Interviewer: The target is a cytidine deaminase from an unclassified Armatimonadota bacterium, possibly a single domain of it, and the binder is a 79-residue minibinder.

Target sequence: MPTSLELLELAAAASQRAYAPYSNYQVGACILTESGEIFSGANIENISYGATICAERTAIAVMRAAGNHRIRTIAVHTPDQGWPCGICLQTIAEFVIDADSTKIVVPSLNGFIERSLRELAPHLWSSDLVKKK

Starting design: DEEEEKRYAYQRLKNIRNLVDYVIKNQKKLTEEKIEEIMEKFYDMEKEVIDLVENKGDFEGAMEEMQKFMVEFYNIVFQ

Structure prediction before any mutation:
Amino acid sequence: MPTSLELLELAAAASQRAYAPYSNYQVGACILTESGEIFSGANIENISYGATICAERTAIAVMRAAGNHRIRTIAVHTPDQGWPCGICLQTIAEFVIDADSTKIVVPSLNGFIERSLRELAPHLWSSDLVKKK
Amino acid sequence: DEEEEKRYAYQRLKNIRNLVDYVIKNQKKLTEEKIEEIMEKFYDMEKEVIDLVENKGDFEGAMEEMQKFMVEFYNIVFQ
Repeated sequence: MPTSLELLELAAAASQRAYAPYSNYQVGACILTESGEIFSGANIENISYGATICAERTAIAVMRAAGNHRIRTIAVHTPDQGWPCGICLQTIAEFVIDADSTKIVVPSLNGFIERSLRELAPHLWSSDLVKKK
Repeated sequence: DEEEEKRYAYQRLKNIRNLVDYVIKNQKKLTEEKIEEIMEKFYDMEKEVIDLVENKGDFEGAMEEMQKFMVEFYNIVFQ
């Protein structure tokens, strides 16, 4: 099972395929599924900001196209230690089993920082929240 | 110091090997040809890293070689 640091290394490699001609802000994402499979993606910028697809969502699109997968860990490599935005967190939340156990990994000065999805987005719509209603 | 930097470089090399082994086992779409290409590139990178660390004391160069391999590995797997 890959470590969080190893997933982040793959996300960093994925970022080399980013299409970011306007900002030069290359982001890569790497997903480890609950079944142990790996999917990845990189951001696709658009001159019209609203049409940009973040690295997390490109990775999820690839994951979903491959089958019915659930996210165990998603590593996101940015040039600066940025957490996923709300749209990306909500998209991640759609494909988890448990927001408390699903981990988001980002770079830090000493390697990486990880937080659970619940810690980053305690009030998002998720399968947990829907079931508990 | 130099011994700590050497230990760090070899730990990263070990982690990369473990990742390669994991991906080869769990990415069923990889052909034998792609697996052979990955392993050839891994051993070439490993040899260069050892030379940079043991003979040249060039730890930054060793990190760069490992990063170069990671990009190549990614491109073979996720093409």

How does the design sit?

Designer: Its first and third helices lie against a target helix and the neighboring strands. From binder helix 1, R12 forms a salt bridge with target E9, N15 touches E6, L19 rests on P2, E6 and L10, and Y22 covers M1, P2 and I38 while hydrogen-bonding to the G36 backbone. From helix 3, M70 meets target E9 and L10, F73 meets L10, and Y74 spans A13, A14, R17 and S40, with a hydrogen bond to S40. Binder N75 and the F78 backbone hydrogen-bond to R17, and F78 also touches I38. All structures and binding effects here are computed, not measured.

Interviewer: The first round makes the binder replacements R12→N + Y74→V + N75→W. What happens?

Designer: Predicted affinity decreases, and the start remains the running best. The variant has no reliable placement, so its contacts are unknown. Asparagine lacks the charge that pairs with target E9, valine lacks the hydroxyl that bonds to S40, and tryptophan puts bulk beside R17. Any of these could contribute.

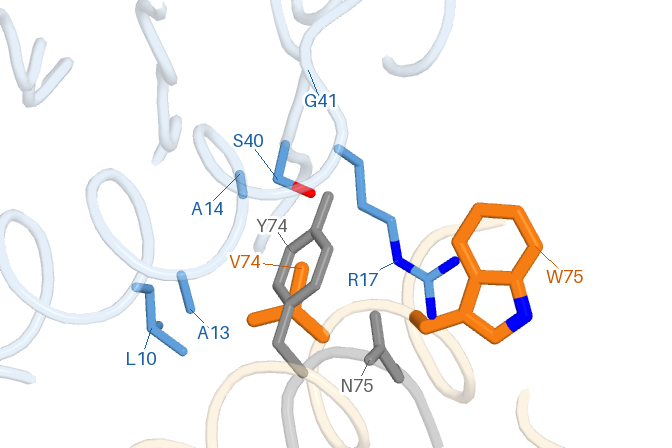
Y74→V + N75→W near target A13, A14, R17 and S40, with old side chains gray, new ones orange and target residues blue. Only one of the repeated predictions is pictured each time, with dashes for its possible hydrogen bonds; a bond that most other predictions lack is treated as absent in the text.

Interviewer: What about R12→H + F78→Y?

Designer: The calculation strongly disfavors it and finds no trustworthy pose. Histidine is shorter than arginine and mostly neutral, a doubtful partner for target E9. Tyrosine adds a hydroxyl to the ring beside target I38, where it might not fit.

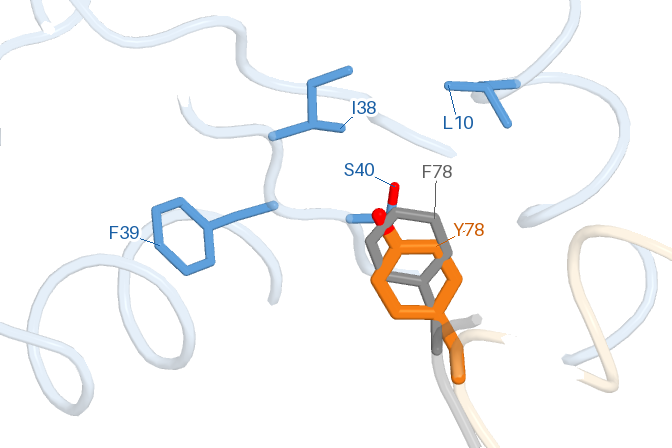
F78→Y with target L10, I38, F39 and S40.

Interviewer: And V71→L + N75→D?

Designer: Predicted affinity increases greatly, making this the running best. Binder V71 only grazes target A13 and Q16, whereas the longer leucine settles against Q16. Aspartate turns the hydrogen bond with target R17 into a salt bridge. Binder F78 gains contact with S40 but loses its backbone bond to R17, and L19 leaves P2. Closer packing and charge pairing are both plausible causes, and this round cannot separate them.

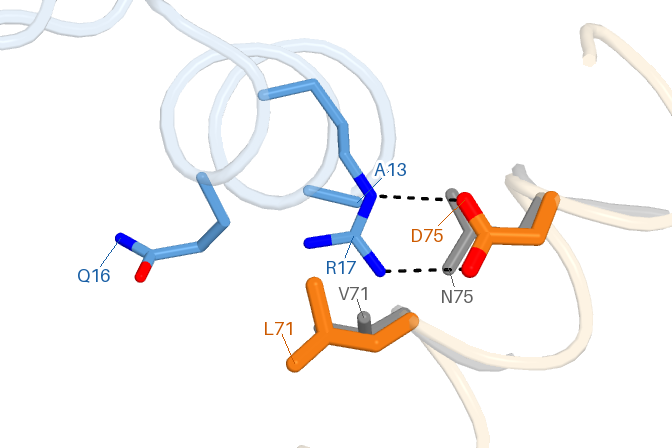
V71→L + N75→D beside target A13, Q16 and R17.

Interviewer: With those carried forward, how does E32→K + L71→I fare?

Designer: Predicted affinity is essentially unchanged, so the running best stays. Isoleucine lies against target Q16 as leucine does, suggesting that either shape serves. Binder position 32, in helix 2, has no lasting contact with either charge.

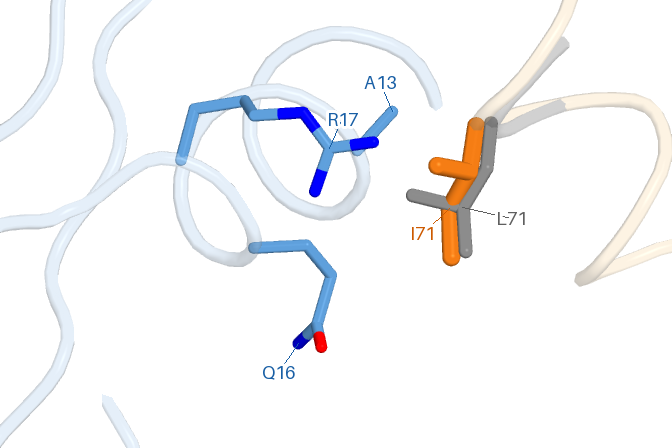
L71→I beside target A13, Q16 and R17.

Interviewer: Next is L71→Y + F73→Y + D75→N.

Designer: That is a much poorer predicted binder. Binder Y71 touches target A13 and Q16, with a backbone hydrogen bond to Q16, and Y73 still meets L10. N75 hydrogen-bonds to Q16 and R17, but the salt bridge is gone, and F78 leaves S40. The new hydrogen bonds may not repay the lost charge pair, or a hydroxyl may be unwelcome near greasy L10.

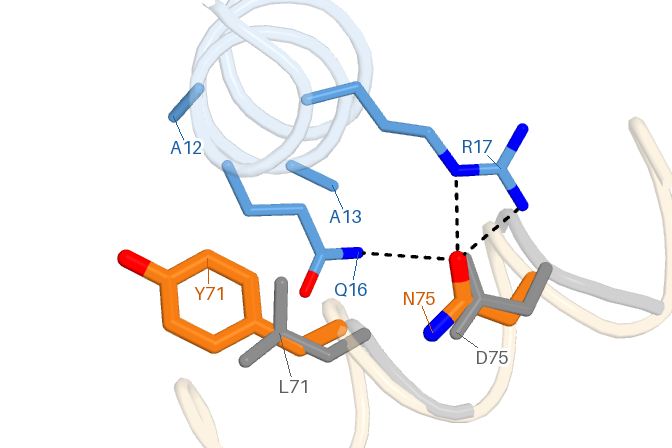
L71→Y + D75→N near target A12, A13, Q16 and R17.

Interviewer: What does L19→I + Y74→V do?

Designer: It is predicted to diminish binding sharply. Binder I19 keeps target E6 and L10 and adds E9. V74 keeps A13 and A14 but no longer reaches R17 or S40, losing the hydrogen bond too. Binder Y22 and K28 pick up target L32 and E37, respectively. The lost reach of tyrosine is the more visible suspect, although isoleucine may share the blame.

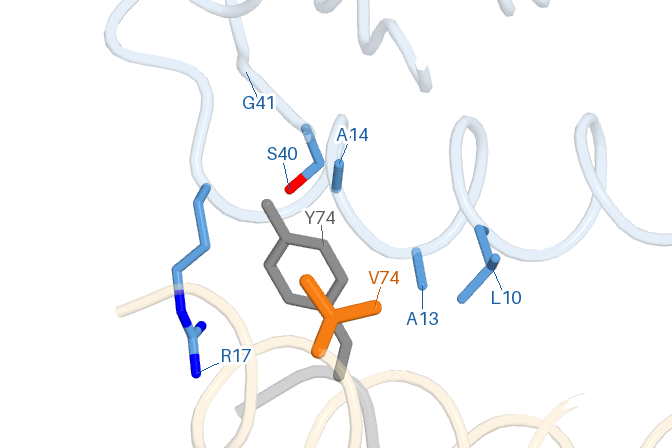
Y74→V among target L10, A13, A14, R17 and S40.

Interviewer: And K29→S + M39→K + K47→A?

Designer: The calculation is about indifferent, and they are not kept. These binder positions, one in a loop and the others in helix 2, make no sustained contact before or after. Binder F78 gains target F39, with no evident benefit.

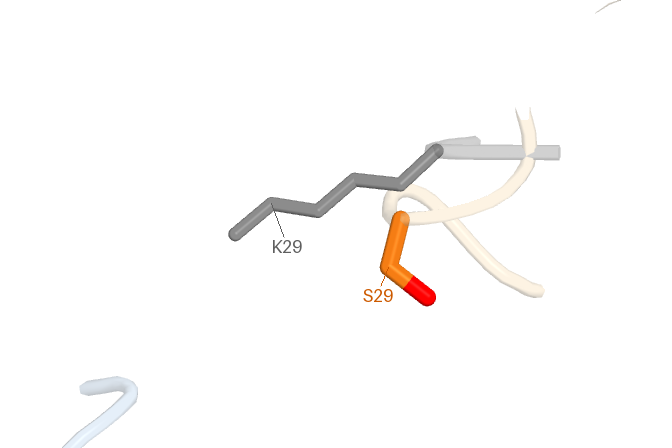
K29→S, with no target residue close enough to be drawn.

Interviewer: How about L19→H + M70→Q?

Designer: This is expected to be a far weaker binder, and its position on the target is uncertain. In the running best, both binder residues press on target L10, with L19 also on E6 and M70 on E9. More polar side chains probably make a poor cover for that leucine.

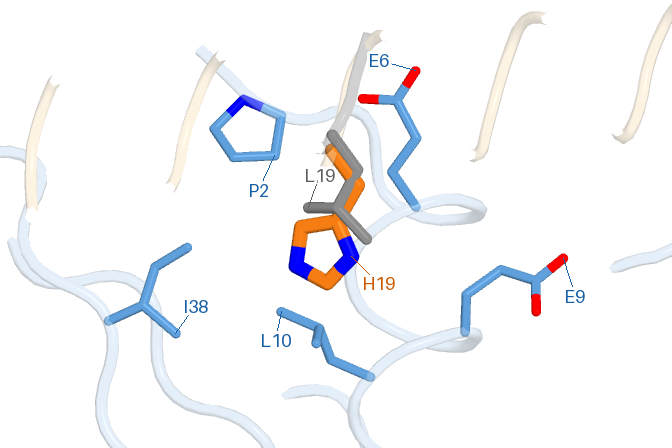
L19→H, laid onto the earlier design's pose, near target P2, E6, E9 and L10.

Interviewer: What comes of R12→K + M70→L?

Designer: Predicted affinity falls. Lysine preserves the salt bridge with target E9. Binder L70 also touches E9 but loses L10, while Y22 gains L32. Methionine's longer, flexible chain may be what reaches L10, though lysine could also be an imperfect substitute for arginine.

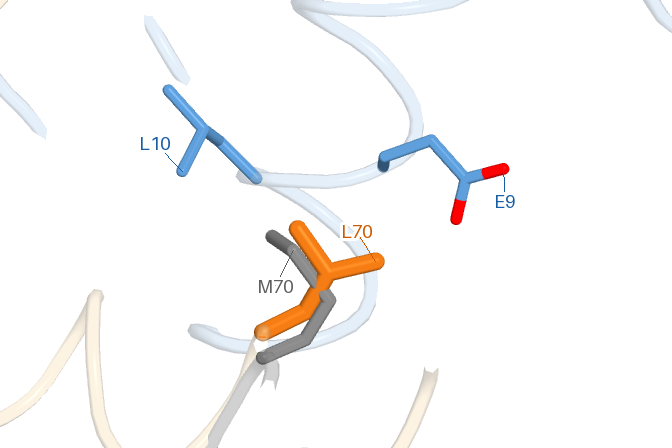
M70→L beside target E9 and L10.

Interviewer: Then K47→E + E72→D + Y74→V?

Designer: The variant is heavily disfavored by the calculation. Binder positions 47 and 72 hold no stable contact either way. V74 sits on target L10, A13 and A14, again giving up R17 and S40. New contacts from binder L19, K28 and F78 to target P2, E37 and F39, respectively, apparently fail to compensate. As the only replacement at the interface, Y74→V is the likeliest cause.

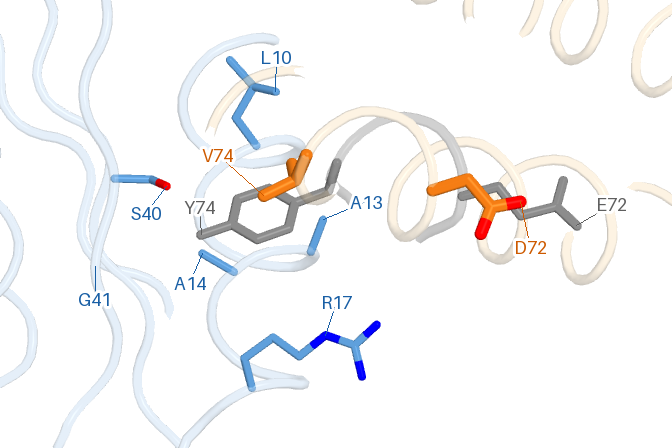
Y74→V + E72→D, with target L10, A13, A14, R17 and S40.

Interviewer: What is the result of Y22→M + M70→R?

Designer: Predicted affinity drops steeply, and no dependable pose emerges. Methionine has neither the ring that covers target M1, P2 and I38 nor the hydroxyl to bond with the G36 backbone. Arginine might pair with target E9, but it also brings a charge toward L10. Either replacement could be costly.

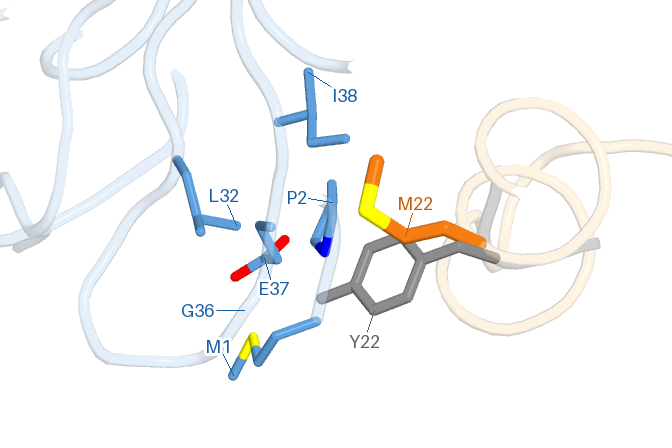
Y22→M, laid onto the earlier design's pose, near target M1, P2, G36 and I38.

Interviewer: And L71→H + F73→E + F78→V?

Designer: It is a far poorer predicted binder, which cannot be placed with confidence. In the running best, binder F73 rests on target L10, F78 on L10, I38 and S40, and L71 on Q16. Trading the phenylalanines for an acid and a small side chain probably strips away nonpolar cover, and histidine makes position 71 more polar as well.

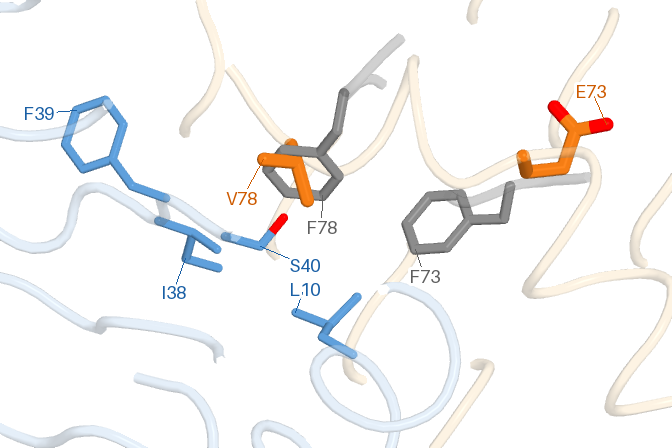
F78→V + F73→E near target L10, I38, F39 and S40.

Interviewer: How does Q27→F + L71→D turn out?

Designer: The pair is predicted to diminish binding. In the binder's loop, F27 leans on target I38, which glutamine hardly reaches. However, D71 only brushes A13 and Q16, and binder F78 loses S40. I infer that a short, charged side chain fills the space by Q16 poorly, and that the loop contact does not make up for it.

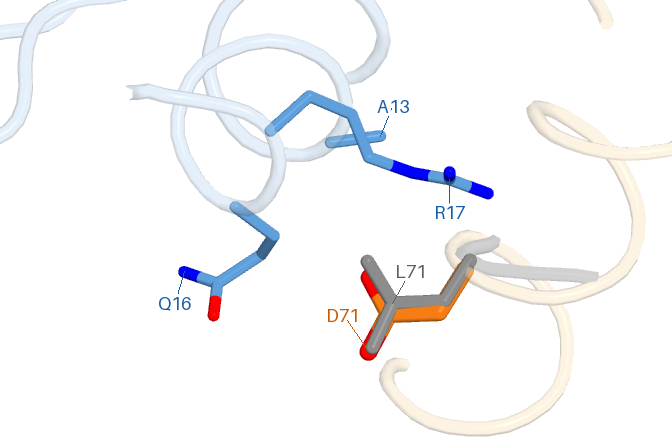
L71→D beside target A13, Q16 and R17.

Interviewer: What about E36→K + L71→I?

Designer: It is expected to bind about as well as the running best, which stays in place. Binder position 36 in helix 2 never settles on the target, and I71 again keeps Q16. That supports isoleucine as a stand-in for leucine here.

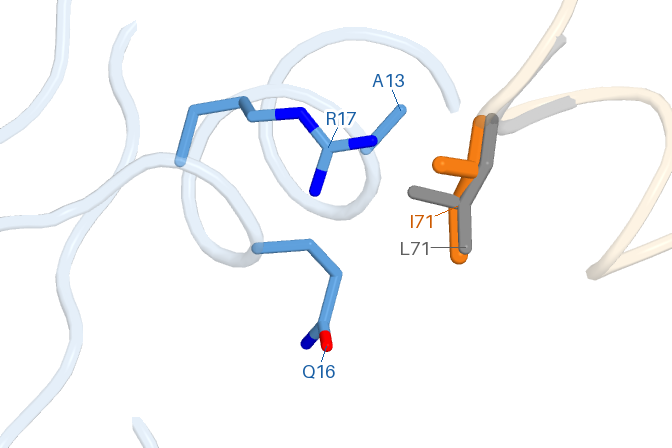
L71→I with target A13, Q16 and R17.

Interviewer: And L19→F + Q27→F?

Designer: Predicted affinity decreases markedly, with no convincing pose. F27 can reach target I38 in the earlier variant that carries it, so suspicion leans toward F19. A rigid ring may be too bulky where leucine fits against target E6 and L10, but that replacement is not isolated.

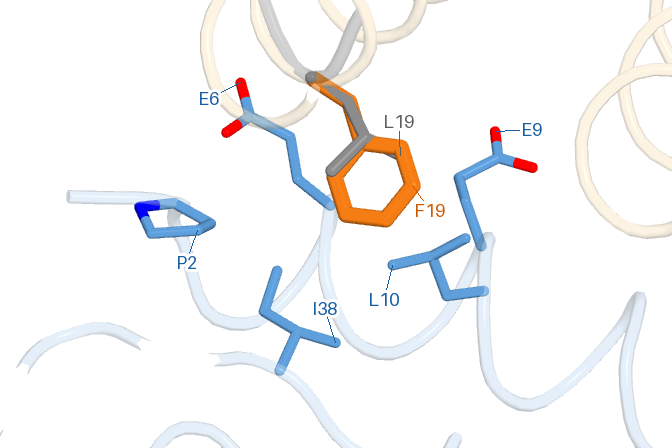
L19→F, laid onto the earlier design's pose, near target P2, E6, E9 and L10.

Interviewer: What happens with Y22→R + D75→L?

Designer: A weaker binder is expected. Binder R22 forms a salt bridge with target E6, abandoning M1, P2, I38 and the G36 backbone. L75 touches R17 but cannot pair with its charge. Binder V23, Q27 and F78 gain target I38, the G36 backbone and F39, respectively, while M70 loses L10 and L71 loses Q16. The rearranged interface seems not to replace what tyrosine and aspartate provide.

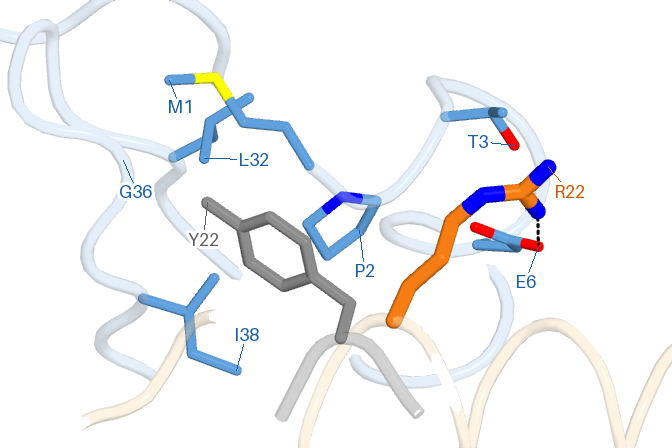
Y22→R near target M1, P2, E6, G36 and I38.

Interviewer: Now R12→Y + L19→G + L71→Q.

Designer: The calculation disfavors this by a wide margin and leaves the pose unresolved. Tyrosine cannot form the salt bridge with target E9, glycine offers no side chain to E6 and L10 and tends to loosen helices, and glutamine replaces the nonpolar partner of Q16. Their individual shares are unknown.

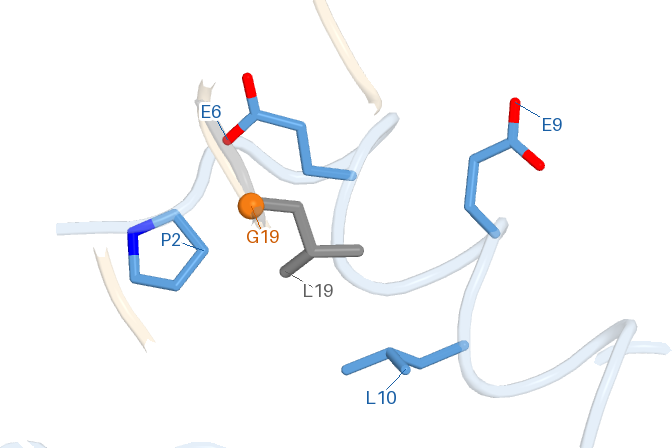
L19→G, laid onto the earlier design's pose, near target P2, E6, E9 and L10.

Interviewer: How about R7→Q + E33→K + Q67→D?

Designer: These are predicted to boost binding, and the variant becomes the running best. The binder positions lie in helices 1, 2 and 3, respectively, and none keeps a regular contact before or after, so the contacts do not explain the gain. Redistributed surface charge or altered helix stability is only a guess.

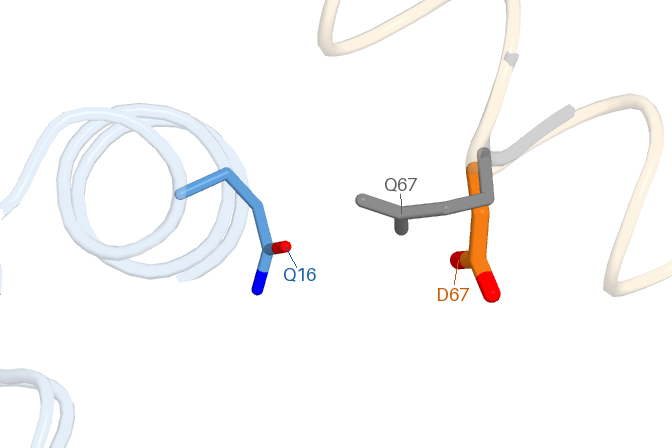
Q67→D with target Q16.

Interviewer: On that background, what does L19→I + Y74→Q do?

Designer: It is a poorer predicted binder, so the running best stands. Binder I19 again adds target E9 to E6 and L10. Q74 keeps A13, A14 and the hydrogen bond to S40, but no longer packs against R17 or S40. Binder R12 adds packing on E9, and N15 and N18 engage E6, while F78 loses L10. The hydrogen bond may be insufficient without the broad ring, although I19 again complicates the reading.

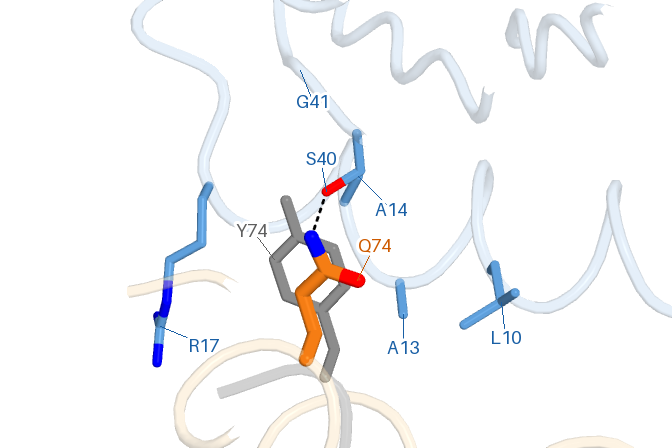
Y74→Q among target L10, A13, A14, R17 and S40.

Interviewer: Which design is best overall?

Designer: The one carrying V71→L + N75→D and R7→Q + E33→K + Q67→D. It is a far better predicted binder than the start, and its interface is modelled with confidence.

Final design: DEEEEKQYAYQRLKNIRNLVDYVIKNQKKLTEKKIEEIMEKFYDMEKEVIDLVENKGDFEGAMEEMDKFMLEFYDIVFQ

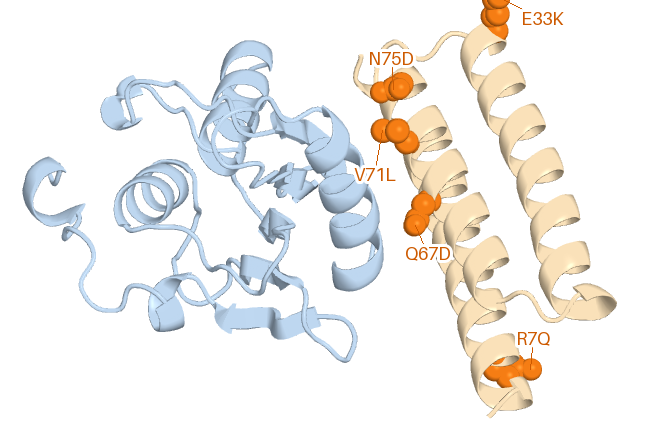
The whole final complex, with the target pale blue, the binder pale orange and side chains that differ from the start as orange spheres.

Interviewer: So what does this target want from a binder?

Designer: The predictions favor a nonpolar center flanked by complementary charges, with the caution that every round changes several residues at once. Binder L19, M70, F73 and F78 surround target L10, and F78 extends to I38 and S40. At the edges, binder R12 pairs with target E9, and D75 with R17. Position 71 suits leucine or isoleucine against target Q16.

They also favor tyrosine where packing and hydrogen bonding are needed together: binder Y22 over target M1, P2 and I38, bonded to the G36 backbone, and Y74 across A13, A14 and R17, bonded to S40.

What they argue against is putting polar or charged groups around target L10, resizing binder L19, replacing either of those tyrosines or giving up either salt bridge. Positions away from the interface appear more tolerant and can even accompany a predicted gain, while extra contacts alone are no guarantee of one.